The target was a DUF7878 domain-containing protein from Enterobacteriaceae.

Target sequence: MERIPGKCEMIIHYKNLSLGALSEGPQLLAEVEGELIISIRGESIFSEKGILLLEFAKEVSSWLSSDNDVFLYESMDFEDSPIIFFQKQPNGLWLIGSAWDRKTYPDIMSDVLKEACKSFINELVDDLKSYGLDCKCYLQSL

Starting minibinder sequence: NMFLDAMIAILKQQIDDLIDEINRELGSLSPGELDAKLNQLMGLYYAEREAEREAAREAAEAARQ

A model of the two together, with the target as the first chain:
Amino acid sequence: MERIPGKCEMIIHYKNLSLGALSEGPQLLAEVEGELIISIRGESIFSEKGILLLEFAKEVSSWLSSDNDVFLYESMDFEDSPIIFFQKQPNGLWLIGSAWDRKTYPDIMSDVLKEACKSFINELVDDLKSYGLDCKCYLQSL
Amino acid sequence: NMFLDAMIAILKQQIDDLIDEINRELGSLSPGELDAKLNQLMGLYYAEREAEREAAREAAEAARQ
């Protein structure tokens, strides 16, 4: 019954990667799409198709680099509120949720959250590299 | 709608120009400067897509008349 910290507790992943009429360059931020999925302790807490995965990765990498206590992600189609948020609480644990669901997860350790983010970025970078696309230059801290 | 079509064309040209600018300066931009230009680029993409959606809505409304 012992929980293994950092392993499988939080996963940020995607599926159905879709690449537009690709050319190398910053336009990849608008052309790399997929279904973004966030799972906490086996429960899918966020799942949305049509997310610009490289834009999301760029925003996450900037937040990781800044060590900011708040991460807010707004997708291209939502102007009024973030669709994903991470907020560090006074006790040092992170509150995680989305604007469309009242349920939040207030007990995520910082290293668990940051490792899930880095793993997602690395997976996306590797996937794009397999298509001959180098996106690392658009990502902070990578 | 000629106004929306003109706006879309202008936005597409601004997007292309900014892409070229980023590519020219990629090796000389600081990480913060690059992030700001990428944010600017995505803002133009958002504006262009919204103009396309509005043009589509107006075309659909005109077809019902």
């Amino acid at each position: 019954m012992e929980r293994i910290p950092g392993k499988c507790e939080m996963i940020i992943h995607y599926k159905n990667l879709s690449l537009g009429a690709l050319s190398e360059g910053p336009q990849l931020l608008a052309e790399v799409e997929g279904e973004l999925i966030i799972s906490i302790r086996g429960e899918s807490i966020f799942s949305e198709k049509g997310i610009l995965l490289l834009e999301f990765a760029k925003e996450v990498s900037s937040w990781l680099s800044s060590d900011n206590d708040v991460f807010l992600y707004e997708s291209m189609d939502f102007e009024d509120s973030p669709i994903i948020f991470f907020q560090k609480q006074p006790n040092g644990l992170w509150l995680i949720g989305s604007a469309w669901d009242r349920k939040t997860y207030p007990d995520i350790m910082s290293d668990v959250l940051k490792e899930a983010c880095k793993s997602f970025i690395n997976e996306l970078v590797d996937d794009l590299k397999s298509y001959g696309l180098d996106c690392k230059c658009y990502l902070q801290s990578l | 709608n000629m106004f929306l079509d003109a706006m879309i064309a202008i936005l597409k040209q601004q997007i292309d120009d900014l892409i070229d600018e980023i590519n020219r300066e990629l090796g000389s931009l600081s990480p913060g400067e690059l992030d700001a230009k990428l944010n600017q680029l995505m803002g133009l993409y958002y504006a262009e897509r919204e103009a396309e959606r509005e043009a589509a809505r107006e075309a659909a409304e005109a077809a019902r008349q």

All structures and effects on binding described here were computational predictions rather than measurements.

The first step, Y46F in the second helix of the binder, was predicted to be strongly deleterious. The tyrosine had rested against target residues E55, S75 and M76 and formed a hydrogen bond to E55. With phenylalanine, the binder could not be placed reliably on the target. Because the two side chains differ only by a hydroxyl, the result suggested that a polar tip mattered here. The starting design remained the baseline.

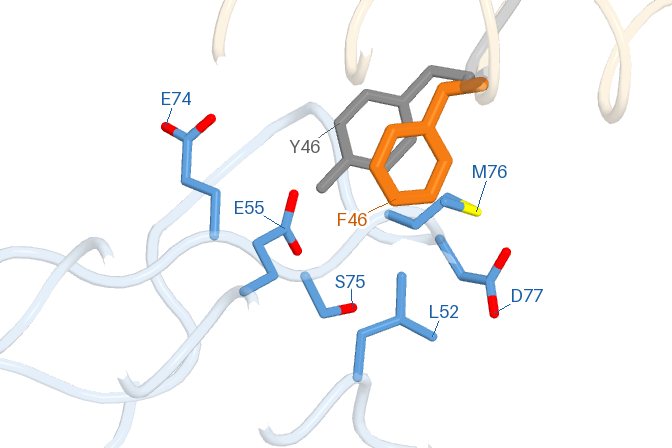
Y46F overlaid on the baseline pose near target E55, S75 and M76, with the old side chain in gray, the new one in orange and target residues in blue. In every panel, a dashed line is a polar contact in that particular model; the description keeps to bonds found in a majority of the models.

D35N, earlier in the same helix, was predicted to diminish binding and was not kept. The aspartate had made a salt bridge with target K58 and a hydrogen bond to target S62, whereas asparagine made only a hydrogen bond to K58. As the two residues are almost the same size, removal of the negative charge was the likely cause.

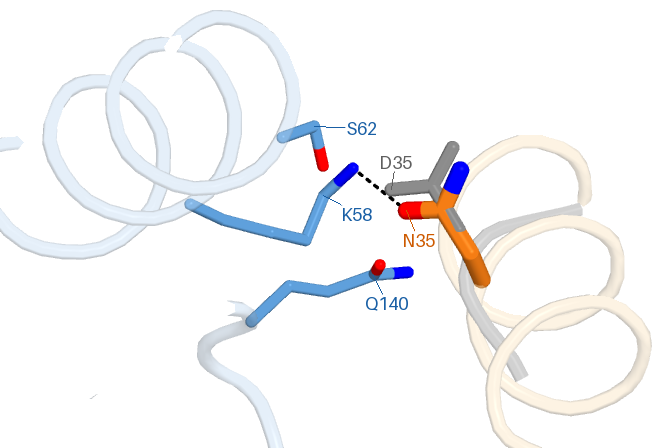
D35N beside target residues K58, S62 and Q140.

In the first helix, N23W brought a large predicted loss. The asparagine had only grazed G25, P26 and Y138 of the target, and the tryptophan variant had no well-defined binding mode. There may have been too little room for an indole ring, although no dependable contacts were available to support that reading.

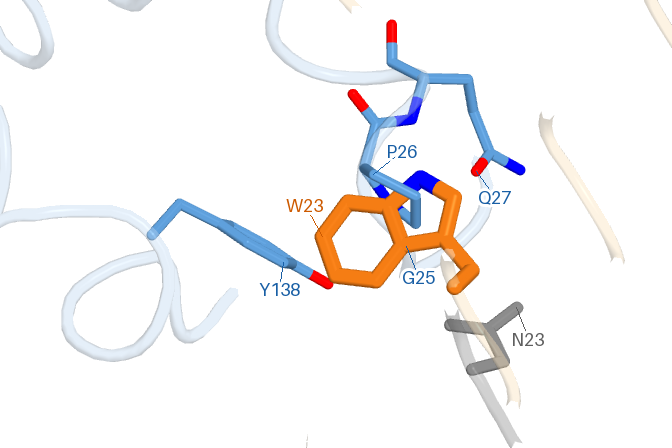
N23W superimposed on the baseline pose, with target G25, P26, Q27 and Y138.

Predicted affinity fell sharply with L34K, in the second helix. The leucine had made marginal contact with target C137, and the placement of the lysine variant was uncertain. So slight a contact did not explain so large an effect; the leucine may instead have helped the two binder helices pack together.

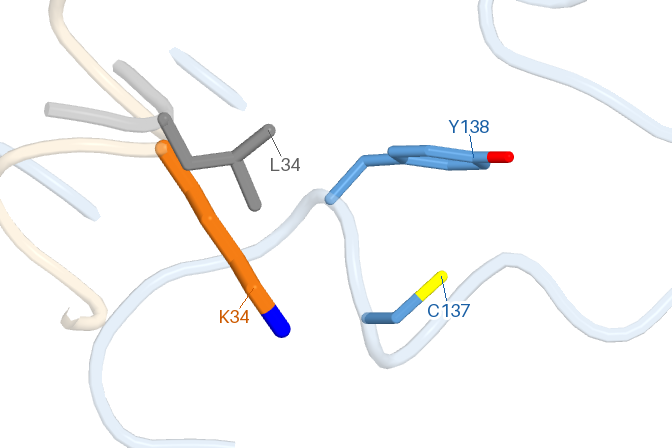
L34K on the baseline pose, next to target C137 and Y138.

The fifth step, N39D in the second helix, was predicted to be beneficial. A hydrogen bond from asparagine to target K58 became a salt bridge, giving that lysine a second acidic partner alongside binder D35. This attraction apparently outweighed both the nearby negative charge of target E59 and the loss of a contact between binder I19 and target Q27. The N39D variant became the baseline.

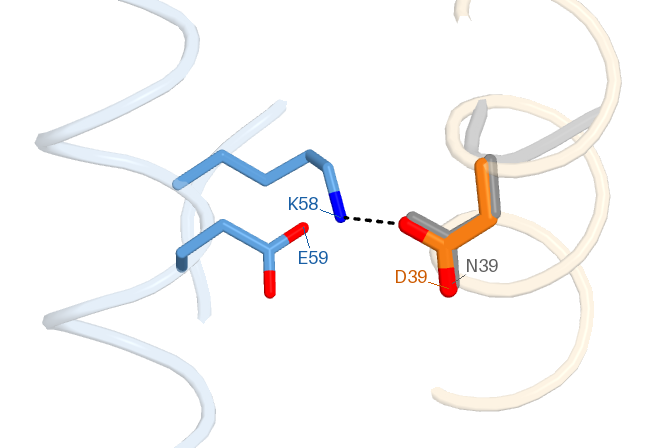
N39D with target residues K58 and E59.

On this background, L26R in the first helix was predicted to be highly damaging. Leucine had lightly touched target C137 and Y138, and arginine formed a hydrogen bond to Y138. The new bond presumably did not repay the cost of putting a long, charged side chain in a largely nonpolar spot, and the mutation was discarded.

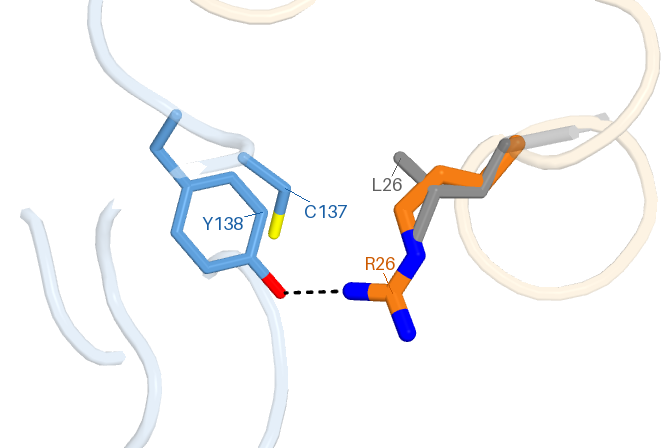
L26R alongside C137 and Y138 of the target.

Y45W, in the second helix, led to a steep fall in predicted affinity. The tyrosine had lain against target A30, but no reliable complex emerged with tryptophan. An alanine lets a partner ring approach the target helix closely, and the larger ring may not have fitted the same space.

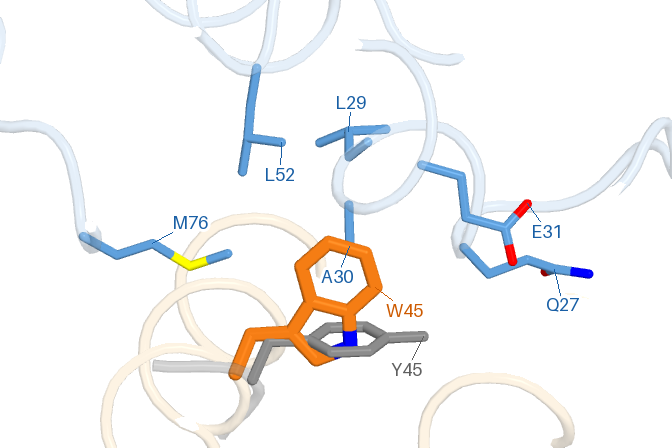
Y45W overlaid on the baseline pose, among target residues including L29, A30 and M76.

The first-helix mutation I22M was predicted to be strongly deleterious. Isoleucine had packed against the ring of target P26, whereas methionine left the position of the binder unresolved. Both are hydrophobic, so the compact, branched shape of isoleucine probably counted as well as its nonpolar character.

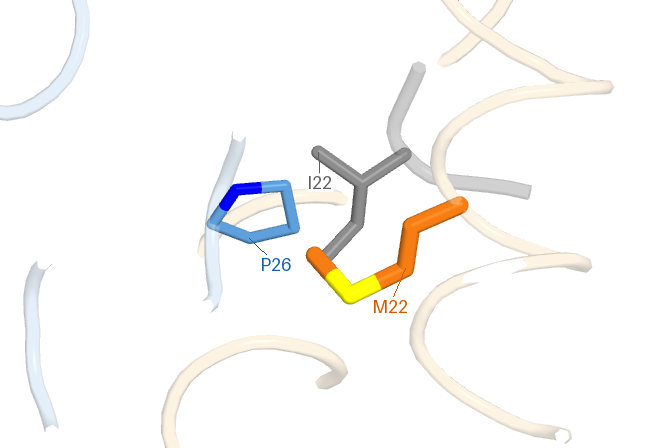
I22M next to target P26.

L41M, in the second helix, was predicted to diminish binding greatly. This leucine had also contacted target P26, and the methionine variant could not be docked with confidence. The proline thus sat between side chains from both binder helices, and in neither position did a flexible, unbranched replacement appear adequate.

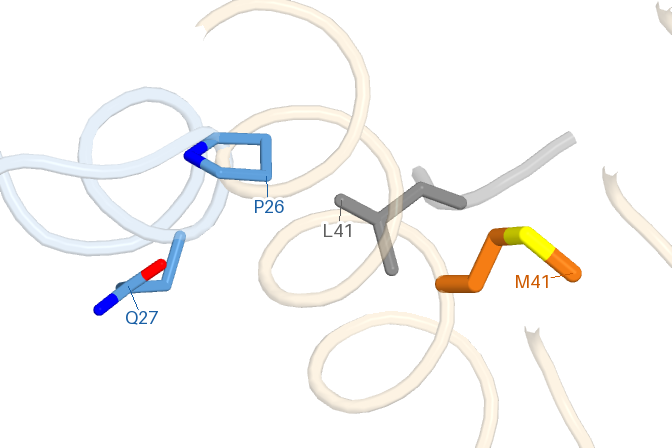
L41M placed on the baseline pose, with target P26 and Q27.

The tenth step, L34F, produced a large predicted loss. Where leucine had skimmed target C137, phenylalanine packed against target Y138. Binder I19 also gained contact with target Q27, and binder Y46 with target L52 and D77. However, binder D35 lost both its salt bridge to target K58 and its hydrogen bond to target S62. The added packing seemed a poor exchange for these polar interactions, in keeping with D35N.

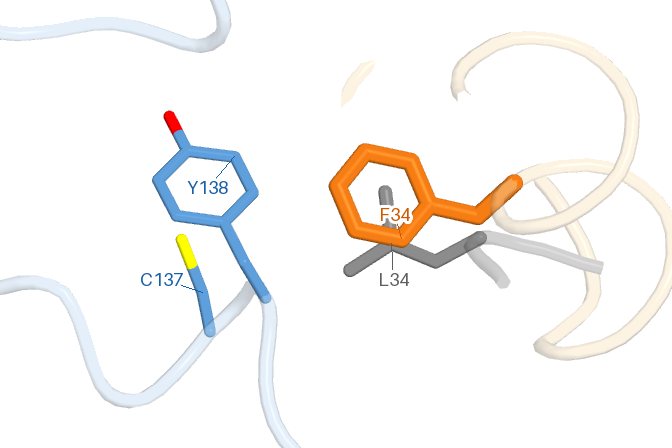
L34F beside target C137 and Y138.

L34K, now combined with the N39D of the baseline, was again predicted to be severely damaging. The faint contact of leucine with target C137 gave way, as before, to a complex of uncertain geometry. The extra salt bridge at binder position 39 evidently did not make lysine acceptable, and L34 was retained.

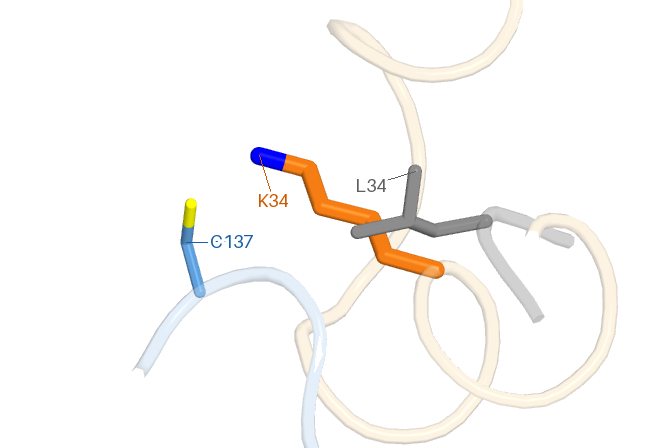
L34K superimposed on the baseline pose near target C137.

With N23L, predicted affinity dropped steeply. The asparagine had been at the fringe of target G25 and P26, and the leucine variant yielded no trustworthy arrangement. The contacts did not account for this. Since leucine and tryptophan had fared alike, the position may have needed a small polar residue, and bulk alone seemed an incomplete explanation.

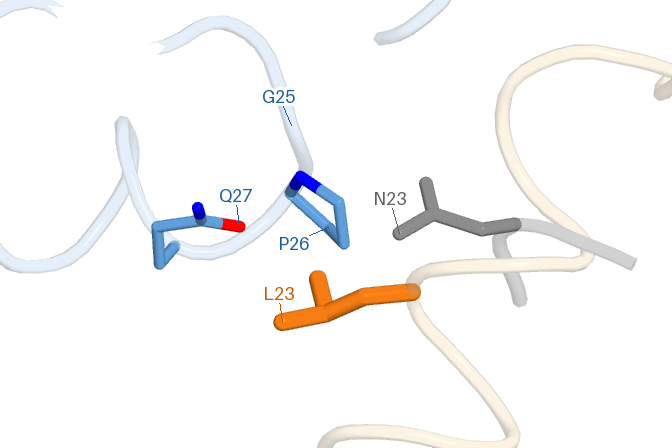
N23L on the baseline pose, with target G25, P26 and Q27.

P31A, near the start of the second helix, was predicted to be deleterious. The backbone hydrogen bond to target Q140 survived, and contacts appeared between binder I19 and target Q27 and between binder Y46 and target D77. The interface therefore offered no clear reason for the loss. Proline may have helped by stiffening the entry into the helix, and it was kept.

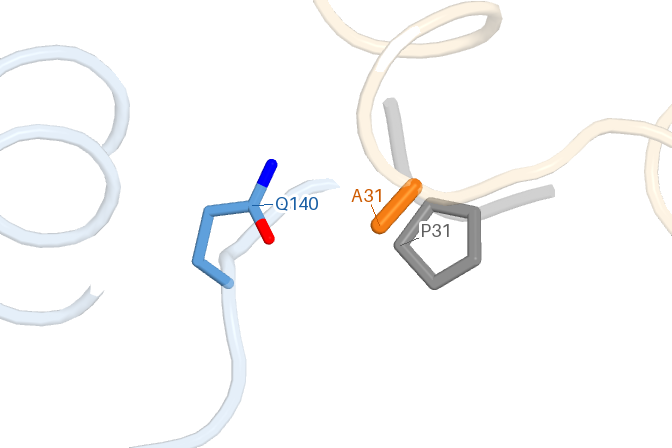
P31A with target residue Q140.

A large predicted loss followed D39L. The salt bridge to target K58 disappeared, and leucine scarcely reached either K58 or E59, although binder I19 regained its contact with target Q27. The order at this position was thus aspartate, then asparagine, then leucine, consistent with progressively weaker interaction with the lysine. Relief from repulsion by E59 apparently did not compensate, and D39 stayed.

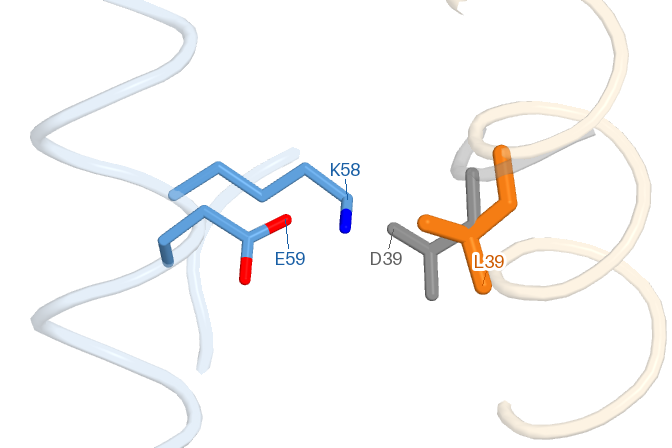
D39L facing K58 and E59 of the target.

M42F, midway along the second helix, was predicted to be highly damaging. Methionine had packed against target L29, A30 and E55; phenylalanine kept L29 and E55 but exchanged A30 for M76. Elsewhere, binder I19 picked up target Q27, while binder E50 came close to the similarly charged target E79. The rigid ring may have shifted the binder into a less favorable position.

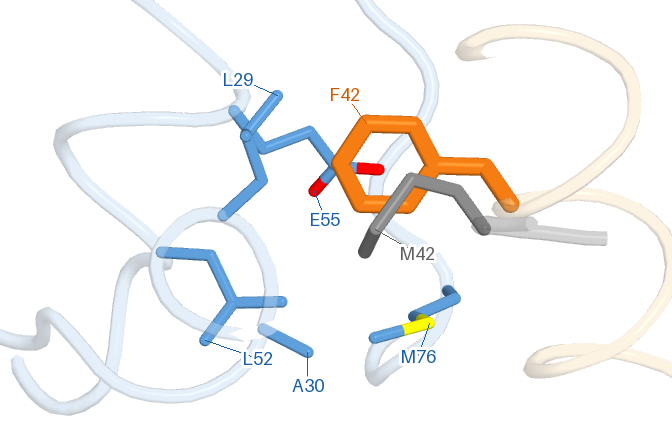
M42F among target L29, A30, L52, E55 and M76.

The sixteenth step, I22K, was predicted to diminish binding severely. In place of the packing between isoleucine and target P26, there was no dependable bound structure. A proline ring offers nothing to pair with a charge, and lysine, like the methionine tried earlier, lacks the branched shape that seemed to suit this site.

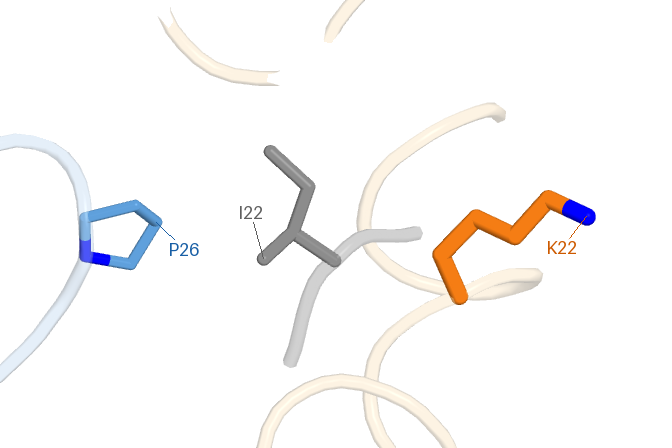
I22K overlaid on the baseline pose beside target P26.

Predicted affinity rose with Y46K. In the N39D baseline, the tyrosine packed only against target M76 and no longer had its original hydrogen bond to target E55. Lysine preserved the M76 contact and added a hydrogen bond to the backbone of target S75. Binder I19 and D35 gained packing against target Q27 and Q140, respectively, and binder M42 traded target A30 for K58. Lysine probably suited the site by combining a nonpolar stem with a hydrogen-bonding tip, which phenylalanine had lacked. N39D+Y46K became the baseline.

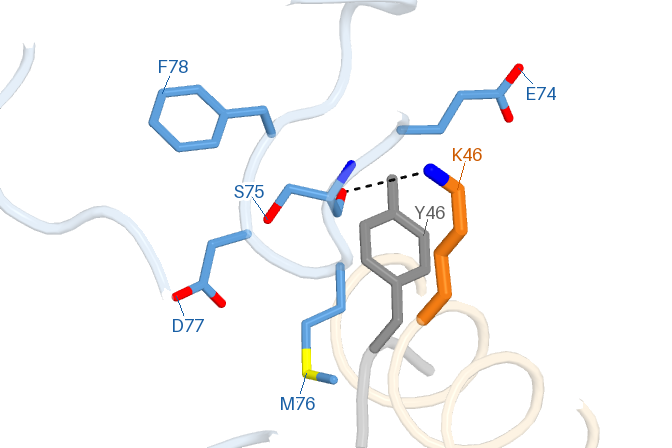
Y46K with the target segment from E74 to F78, including S75 and M76.

I19F, in the first helix, was predicted to be strongly deleterious relative to this baseline. Isoleucine had sat against target P26 and Q27, while the phenylalanine variant could not be positioned with any certainty. As with the other binder residues around P26, a branched aliphatic side chain seemed the better fit.

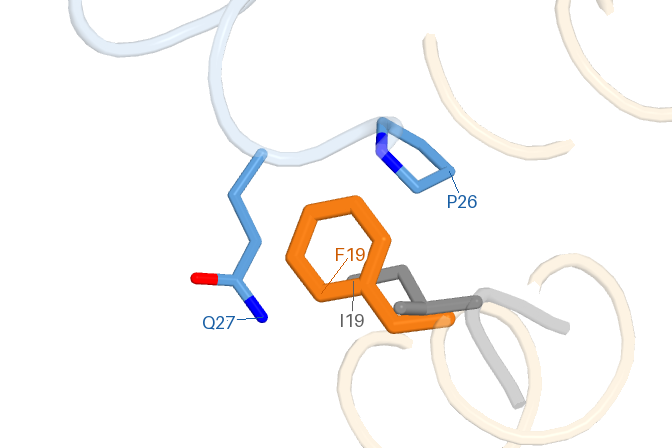
I19F superimposed on the baseline pose, with target P26 and Q27.

R57N, toward the far end of the second helix, was predicted to be neutral. Arginine had formed a salt bridge with target E79, whereas asparagine made no persistent contact, and binder R53 also lost its packing against E79. These peripheral interactions probably contributed little, as is common for charged pairs exposed to water. The baseline was left unchanged.

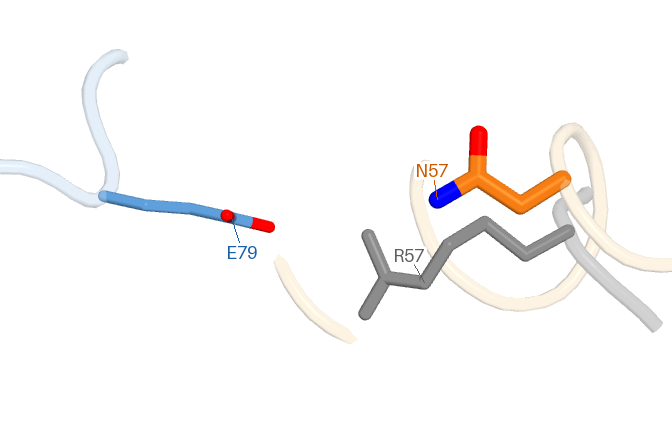
R57N near target E79.

The best design overall was N39D+Y46K, which showed a large predicted gain over the starting minibinder and had a confidently modelled interface.

Final minibinder sequence: NMFLDAMIAILKQQIDDLIDEINRELGSLSPGELDAKLDQLMGLYKAEREAEREAAREAAEAARQ

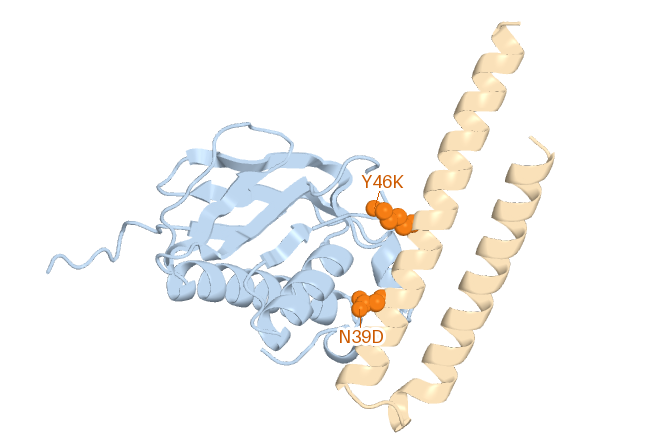
The whole final complex, with the target in pale blue, the binder in pale orange and the mutated side chains D39 and K46 as orange spheres.

Taken together, the predictions favored a binder with a closely fitted hydrophobic center and polar groups on either side. Branched aliphatic residues at binder I19, I22 and L41 surrounded target P26, while binder L38, M42 and Y45 covered the surface formed by target L29, A30, K58, M76 and Y138. Target K58 was best served by aspartates at both binder positions 35 and 39. At the target loop containing S75 and M76, the preferred residue at binder position 46 was lysine, able both to pack and to donate a hydrogen bond. Binder R49 and R53 paired with target D77 and E79, although they, like L38, were never mutated, and the arginine at position 57 appeared dispensable.

The predictions disfavored removing either negative charge beside target K58, placing phenylalanine at binder position 46, introducing larger aromatic residues at 19, 42 or 45, and using unbranched chains at 22 or 41. They also favored keeping binder N23, L26, P31 and L34, where every replacement tried brought a predicted loss even though the original side chains made only limited contact with the target.